# Designing a minibinder for a Reichenbachiella polyketide cyclase

The target is a polyketide cyclase from Reichenbachiella.

Target sequence: MKEIRTEILIAAPIEVLWRVFIDFESYSDWNSIMTVSGELAVGHRLKLTVNLNGKVSSFRPKLTVIEDQRQVEWVGNLGHRRIFSGNHYFHFLPEGEGQTRFVHGERFSGVFSRGILKKVMDPTEEAFHKFNASLKEYAEDLVI

Starting binder: QDAEDKVINALTQMLLAGISINVEPFTAEEFKNMDFDFGGDFDFDPDTAAALKKAMQAELEELEKQ

In silico complex, binder last:
């Protein structure tokens, strides 16, 4: 089992941060990597677009965990038979008054060649950090 | 090299979306003989999809040499 795990401290109350996170229609105001649409309900598939290096592709991950103001998780599947899926997670942890610790990561399994794996893992983690920083900047502007 | 770049970009986008690729459940012969599509979970352009399928085939063949 492999994992990419990032976290960032955001100077916004959890209620504010959560509302920003689930307002999918406003993602274009802050998120240059990903757009999201669909119903936020367990068992439903979202439509994601991912923009990486000027290439945009669409995906339909399935929501698996939703806990109001605490977490959202989803998985995606590939192929004719279910081979493996990544468990993509967002966790919101209260961190004192007016602050939230935002944990953003993915657990996944599988065997890539070491050369390919390294070339994929590094830009993925970089994209997670960019996602987190953009969310932080946008959410903090709302509470000033 | 251009094909490798397409594969790396596609795999990175998939991982960002919460999709990982493993070819472990299939033998190379099973995969070669299947009418494999990527299902309805994502939408890649034809050149990228072809490059990815070829990379998956090569990974399976390499695993079987071990």
């Amino acid at each position: 089992m492999k994992e990419i795990r990032t976290e960032i401290l955001i100077a916004a109350p959890i209620e504010v941060l959560w509302r920003v996170f689930i307002d999918f229609e406003s993602y274009s105001d802050w998120n240059s990597i990903m757009t999201v649409s669909g119903e936020l309900a367990v068992g439903h598939r979202l439509k994601l677009t991912v923009n990486l290096n000027g290439k945009v592709s669409s995906f339909r991950p399935k929501l698996t965990v939703i806990e109001d103001q605490r977490q959202v998780e989803w998985v995606g599947n590939l192929g004719h038979r279910r081979i493996f899926s990544g468990n993509h997670y967002f966790h919101f942890l209260p961190e004192g008054e007016g602050q939230t610790r935002f944990v953003h990561g993915e657990r996944f399994s599988g065997v890539f060649s070491r050369g390919i794996l390294k070339k994929v893992m590094d830009p993925t983690e970089e994209a997670f950090h960019k996602f987190n920083a953009s969310l932080k900047e946008y959410a903090e502007d709302l509470v000033i | 090299q251009d094909a490798e770049d397409k594969v790396i970009n596609a795999l990175t986008q998939m991982l960002l979306a919460g999709i990982s690729i493993n070819v472990e459940p299939f033998t190379a012969e099973e995969f070669k003989n299947m009418d494999f599509d990527f299902g309805g979970d994502f939408d890649f352009d034809p050149d990228t999809a072809a490059a990815l399928k070829k990379a998956m085939q090569a990974e399976l063949e390499e695993l079987e040499k071990q």

Every structure here, and every gain, loss or neutral result, is a computational estimate rather than a measurement.

## 1. M14->W and N22->S

The M14->W, N22->S variant is predicted to bind far worse than the starting design. In the starting binder, M14 of the first helix lies against the target's F59 and L78, and loop residue N22 against its F84. The variant cannot be placed reliably. A rigid tryptophan may not fit where flexible methionine does, but either substitution could be responsible.

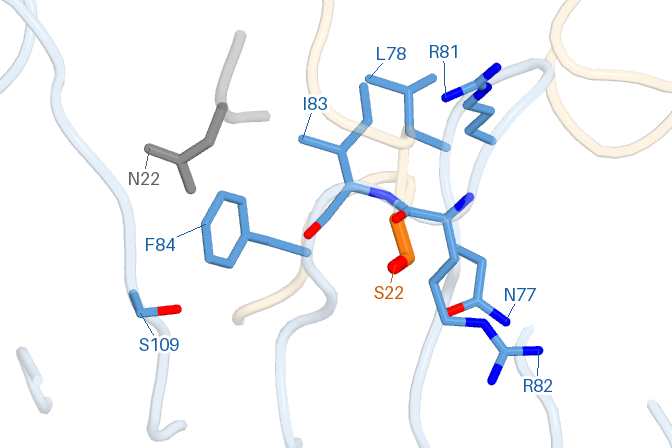
N22->S laid onto the earlier pose near target I83, F84 and S109, with the old side chain gray, the new one orange and the target blue. Dashes in these pictures mark polar contacts in a single prediction; the text follows the consensus of the predictions, so the two can differ.

## 2. F44->L

For F44->L, the predicted verdict is neutral. The binder's loop phenylalanine rests on target S57 and F59, whereas leucine only grazes S57. The ring appears dispensable, although new hydrogen bonds from binder S20 and N22 may compensate. The starting design remains the current lead.

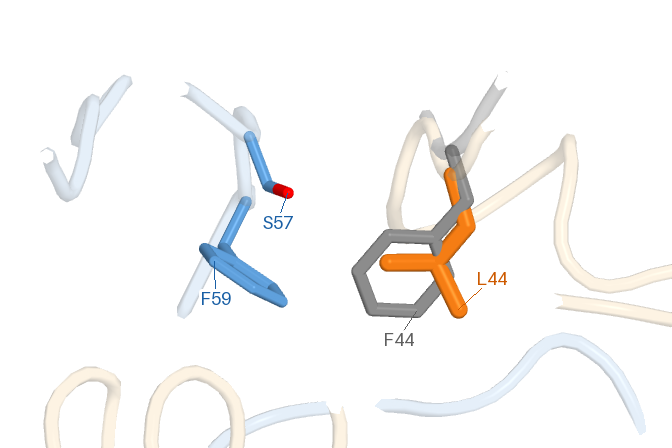
F44->L beside target S57 and F59.

## 3. I21->D and F38->I

With I21->D and F38->I, the binder ends up with far worse predicted binding. Its loop residue I21 originally meets target L78 and F112, and F38 in its third helix also meets L78. The variant has no dependable binding mode. Placing a charge among nonpolar side chains is a plausible cost, though the lost ring may also matter.

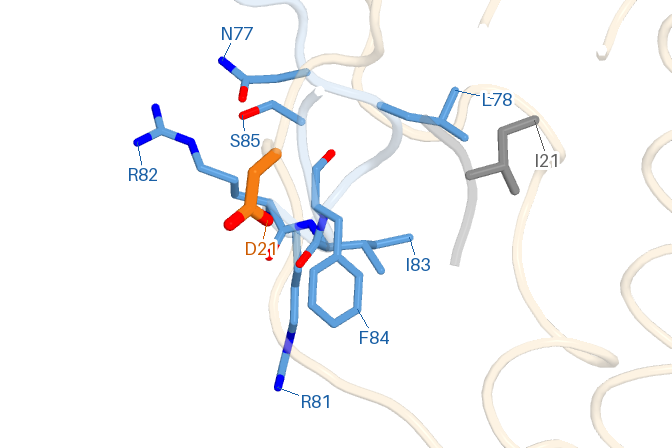
I21->D laid onto the earlier pose near target L78, I83 and F84.

## 4. V23->I and F44->W

The pair V23->I and F44->W is predicted to be neutral for binding and is not kept. Binder loop position 23 trades a glancing contact with target I83 for one with V111. Tryptophan at 44 keeps target F59 but leaves S57, again suggesting latitude in the size of this side chain.

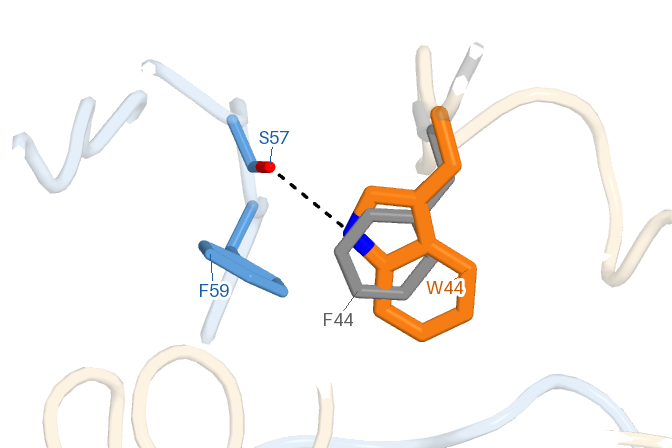
F44->W beside target S57 and F59.

## 5. S20->A

Within the binder, S20->A increases predicted affinity, and this design becomes the current lead. The loop serine only brushes the target around F84 and F108. Alanine sits against F108 and forms a backbone hydrogen bond with S85, while binder I19 gains target F84. Removing the hydroxyl probably lets the loop settle against this nonpolar surface, outweighing binder D41's lost links to target R45 and R60.

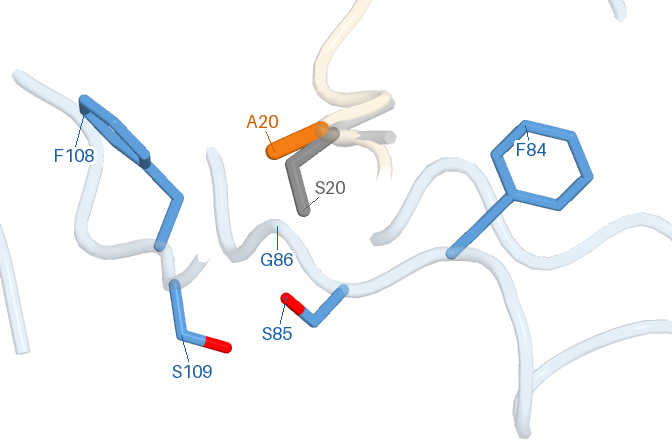
S20->A among target F84, S85 and F108.

## 6. Q13->R, I21->L and E24->R

The variant with Q13->R, I21->L and E24->R is predicted to bind much like the current lead, which stays. In the binder's first helix, arginine at 13 keeps the hydrogen bond to target S57 but loses those to the V50 and K55 backbone. In the loop, leucine at 21 preserves the nonpolar contacts with target F84 and F112, while arginine at 24 loosens contact with V111.

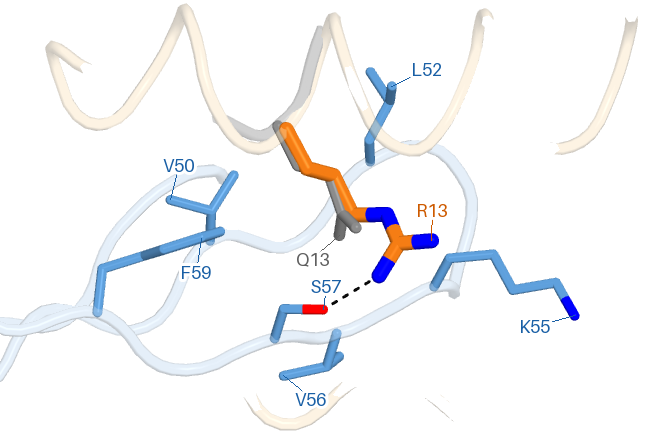
Q13->R near target V50, L52, K55 and S57.

## 7. T12->I, V23->L and P25->A

For T12->I, V23->L and P25->A, the predicted verdict is a gain, giving a new lead. Isoleucine in the binder's first helix adds target V120 to threonine's contacts with L52, P123 and T124. In the loop, leucine at 23 reaches target F112 as well as V111, and position 25 stays against R82. Fuller hydrophobic coverage may explain the gain, but no substitution can be credited individually.

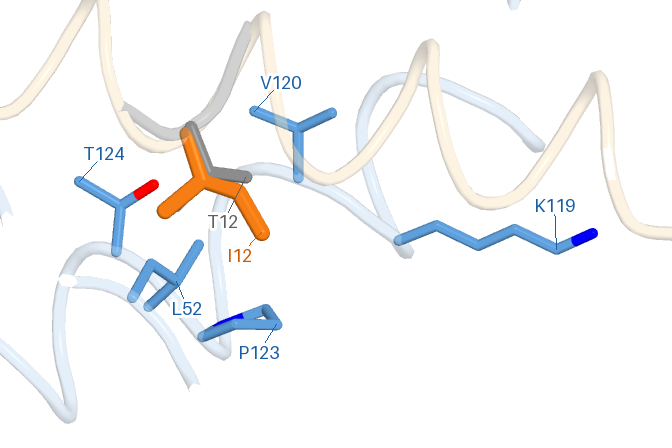
T12->I among target L52, V120, P123 and T124.

## 8. A3->P and K54->E

With A3->P and K54->E, the binder is expected to bind about as well as before, so the lead stands. These positions, in its first and fourth helices, make no lasting target contact before or after, which probably explains the tolerance. Binder L23 loses target V111 without evident cost.

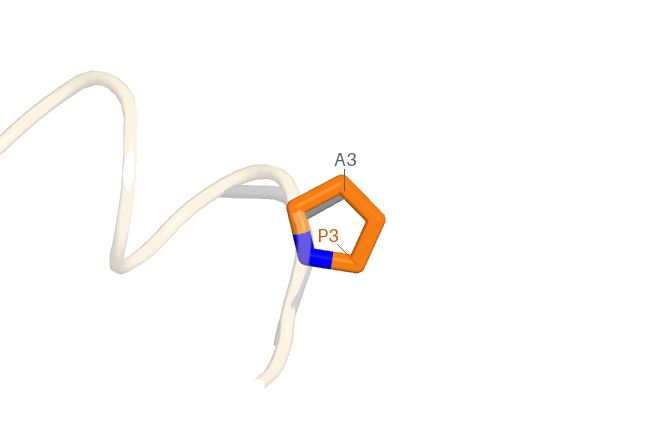
A3->P, with no target residue close enough to be drawn.

## 9. L15->R and N22->F

Together, L15->R and N22->F are predicted to be strongly destabilizing for binding. Arginine in the binder's first helix retains leucine's contacts with target F108 and T124 and adds a backbone hydrogen bond to H88. Phenylalanine at 22 touches target S109 but loses the backbone bond to I83, and binder A20 loses both S85 and F108. A displaced loop and a charge beside an aromatic ring could both contribute.

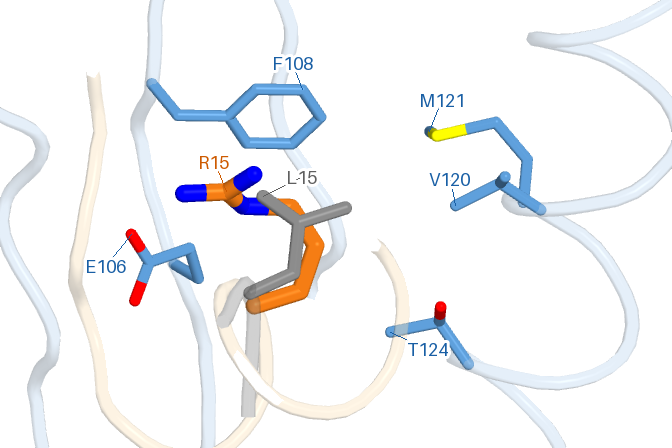
L15->R near target E106, F108 and T124.

## 10. L16->H and E59->A

The L16->H and E59->A substitutions decrease the binder's predicted affinity. In its first helix, histidine keeps target V50 and F128 and gains M34 and backbone hydrogen bonds to W74 and H88, but gives up T124 and A127. In its fourth helix, alanine keeps target F112 but loses I116 and the hydrogen bonds to S113. Either a polar ring in a hydrophobic site or the missing glutamate could be the cost.

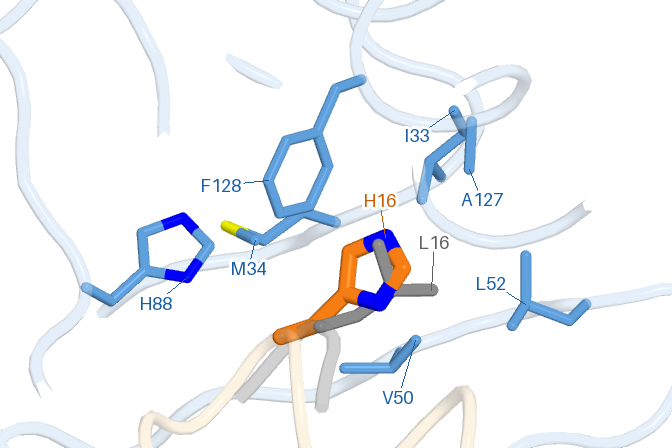
L16->H among target M34, V50, H88 and F128.

## 11. I19->V

The I19->V variant is predicted to bind no differently and is not adopted. The shorter loop side chain retains target G76 and F84 while losing F59, so isoleucine's extra carbon seems to contribute little.

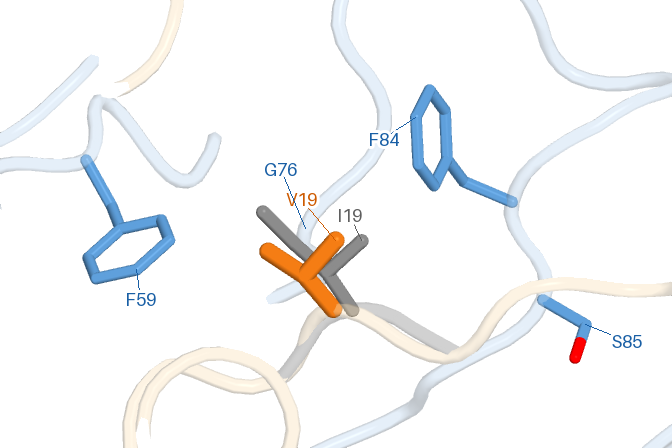
I19->V near target F59, G76 and F84.

## 12. L15->I

For L15->I, the predicted verdict is neutral, leaving the lead unchanged. Both side chains reach from the binder's first helix to target F108 and T124, and binder L16 gains a backbone hydrogen bond to target H88. Branching appears unimportant here when size and hydrophobicity are preserved.

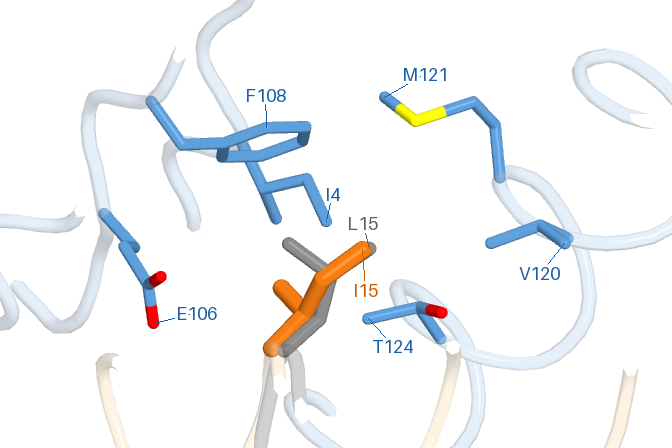
L15->I beside target F108 and T124.

## 13. L15->R

With L15->R alone, the binder ends up with worse predicted binding. Arginine keeps target F108 and T124 and adds a salt bridge to E106 and a backbone hydrogen bond to H88, while binder N9 loses target L52. The new bonds probably fail to repay the cost of stripping water from a charged group. The larger loss in design 9 suggests that N22->F adds harm of its own.

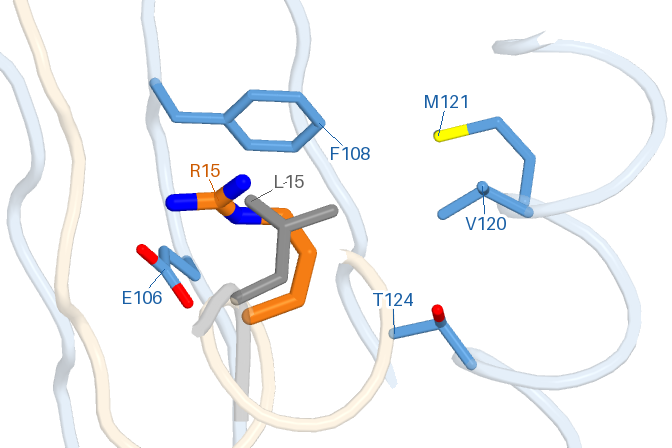
L15->R near target E106, F108 and V120.

## 14. A50->E and M56->I

The pair A50->E and M56->I is predicted to stabilize binding and gives the new lead. Both lie in the binder's fourth helix: position 50 stays clear of the target, and position 56 meets target F112 with either side chain. Binder E24 shifts from target V111 to G110, and binder L63 also leaves V111. These contacts do not explain the gain.

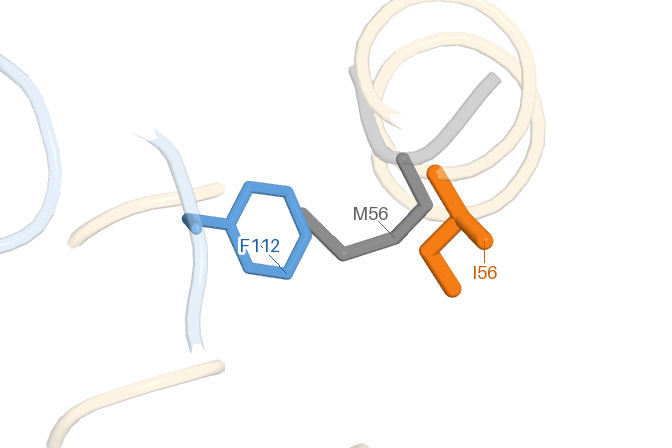
M56->I beside target F112.

## 15. L11->W, I21->V and A55->V

The substitutions L11->W, I21->V and A55->V decrease predicted affinity. Tryptophan in the binder's first helix keeps target V120 but exchanges F112 for I116. Valine at loop position 21 loses target F84 and only skims F112. Position 55, in the fourth helix, moves from slight contact with F112 to rest on I116. All three retreat from target F112, a plausible shared cause.

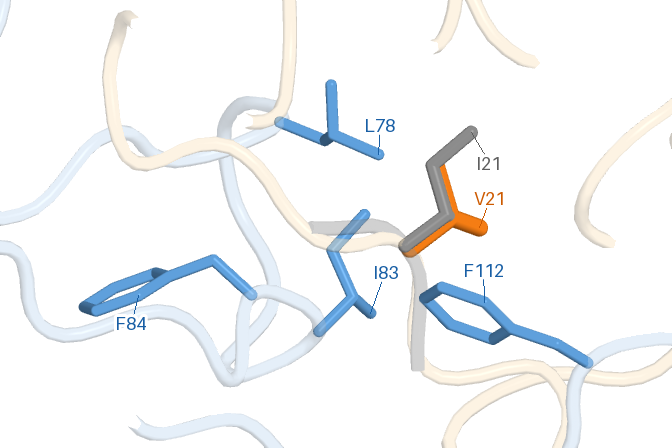
I21->V near target I83, F84 and F112.

## 16. L15->Y and G18->H

The L15->Y, G18->H variant is predicted to bind far worse, and its position on the target is uncertain. In the current lead, L15 meets target F108 and T124, and G18, just past the first helix, shares a backbone hydrogen bond with target G76. Tyrosine may be too bulky, or histidine may prevent the close approach that glycine allows.

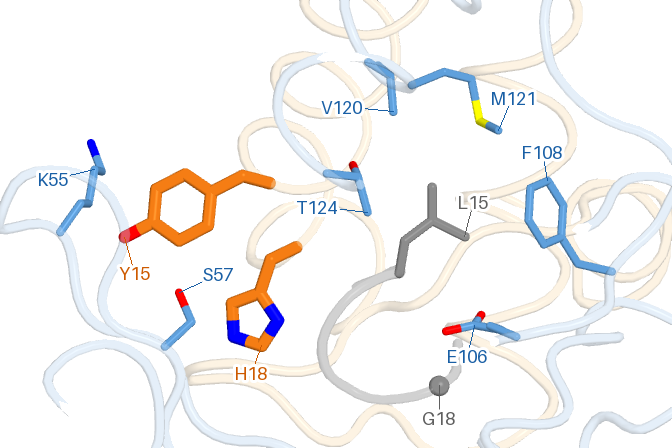
L15->Y and G18->H laid onto the earlier pose near target S57, E106, F108 and T124.

## 17. M14->Q, A20->Q and F44->R

For M14->Q, A20->Q and F44->R, the predicted verdict is a large loss. Glutamine at binder helix position 14 loses target F84 and hardly reaches F59. Glutamine at loop position 20 keeps F108 but trades the S85 backbone bond for a hydrogen bond to G110, and arginine at 44 leaves S57 and F59. Binder I19 and I21 also lose F84, suggesting that the polar replacements together unsettle the hydrophobic contact surface.

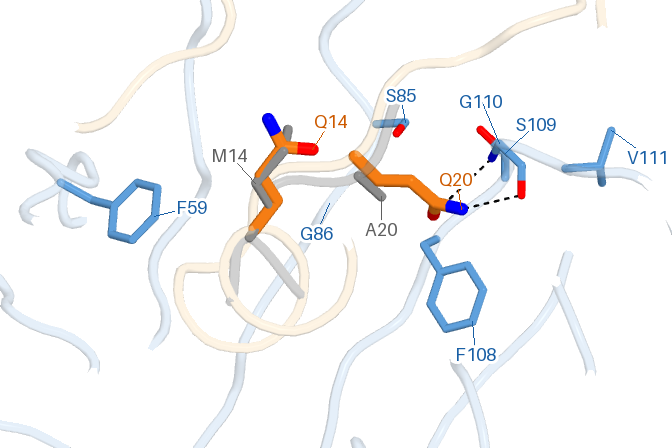
A20->Q and M14->Q near target F59, S85, F108 and G110.

## 18. I19->V and F36->V

With I19->V and F36->V, the binder ends up with better predicted binding, and both are kept. Valine at 19 retains target F59, G76 and F84. Binder loop position 36 gives up target H80 and F84 and merely brushes I83. Since I19->V was neutral in an earlier lead, F36->V may be responsible, but it is not tested alone and the reduced contact offers no clear explanation.

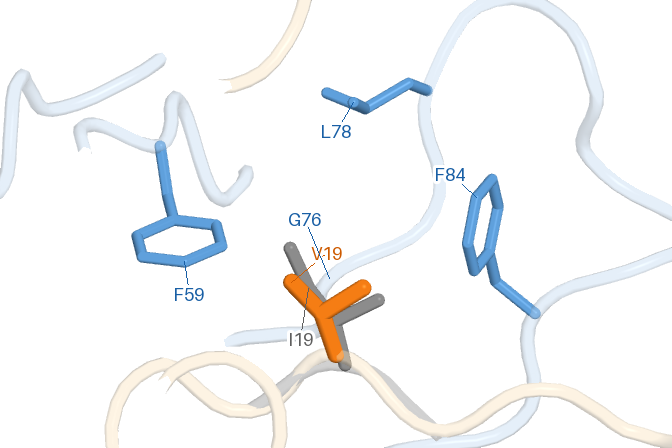
I19->V among target F59, G76, L78 and F84.

## What the target asks of a binder

Design 18 is the best overall, with a confidently modelled interface and far better predicted binding than the start. It carries T12->I, I19->V, S20->A, V23->L, P25->A, F36->V, A50->E and M56->I.

Final binder: QDAEDKVINALIQMLLAGVAINLEAFTAEEFKNMDVDFGGDFDFDPDTAEALKKAIQAELEELEKQ

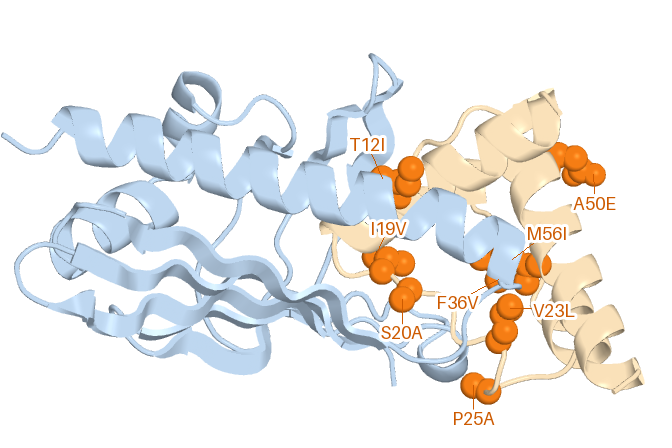
The final complex, with the target pale blue, the binder pale orange and side chains that differ from the start as orange spheres.

The binder's first helix and the following loop carry most of the interface. In the helix, the predictions favor medium-sized nonpolar side chains: L11 and I12 against target V120, M14 against F59, leucine or isoleucine at 15 against F108, and L16 against V50 and F128. Binder Q13 supplies hydrogen bonds, while E4 and D45 pair with target K119 and K55.

In the loop, they favor G18, A20 and N22, whose backbones bond to target G76, S85 and I83, with valine or isoleucine at 19 and isoleucine or leucine at 21 covering F84. Binder L23, I56 and E59 gather around target F112, and E59 also bonds to S113. Position 44 tolerates leucine or tryptophan.

The predictions disfavor arginine at binder position 15, even with a salt bridge. Evidence from combined substitutions also argues against bulky rings at 11, 14, 15, 18 and 22, polar replacements at 14, 16, 20 and 21, and changes that uncover target F84 or F112 beside binder position 21.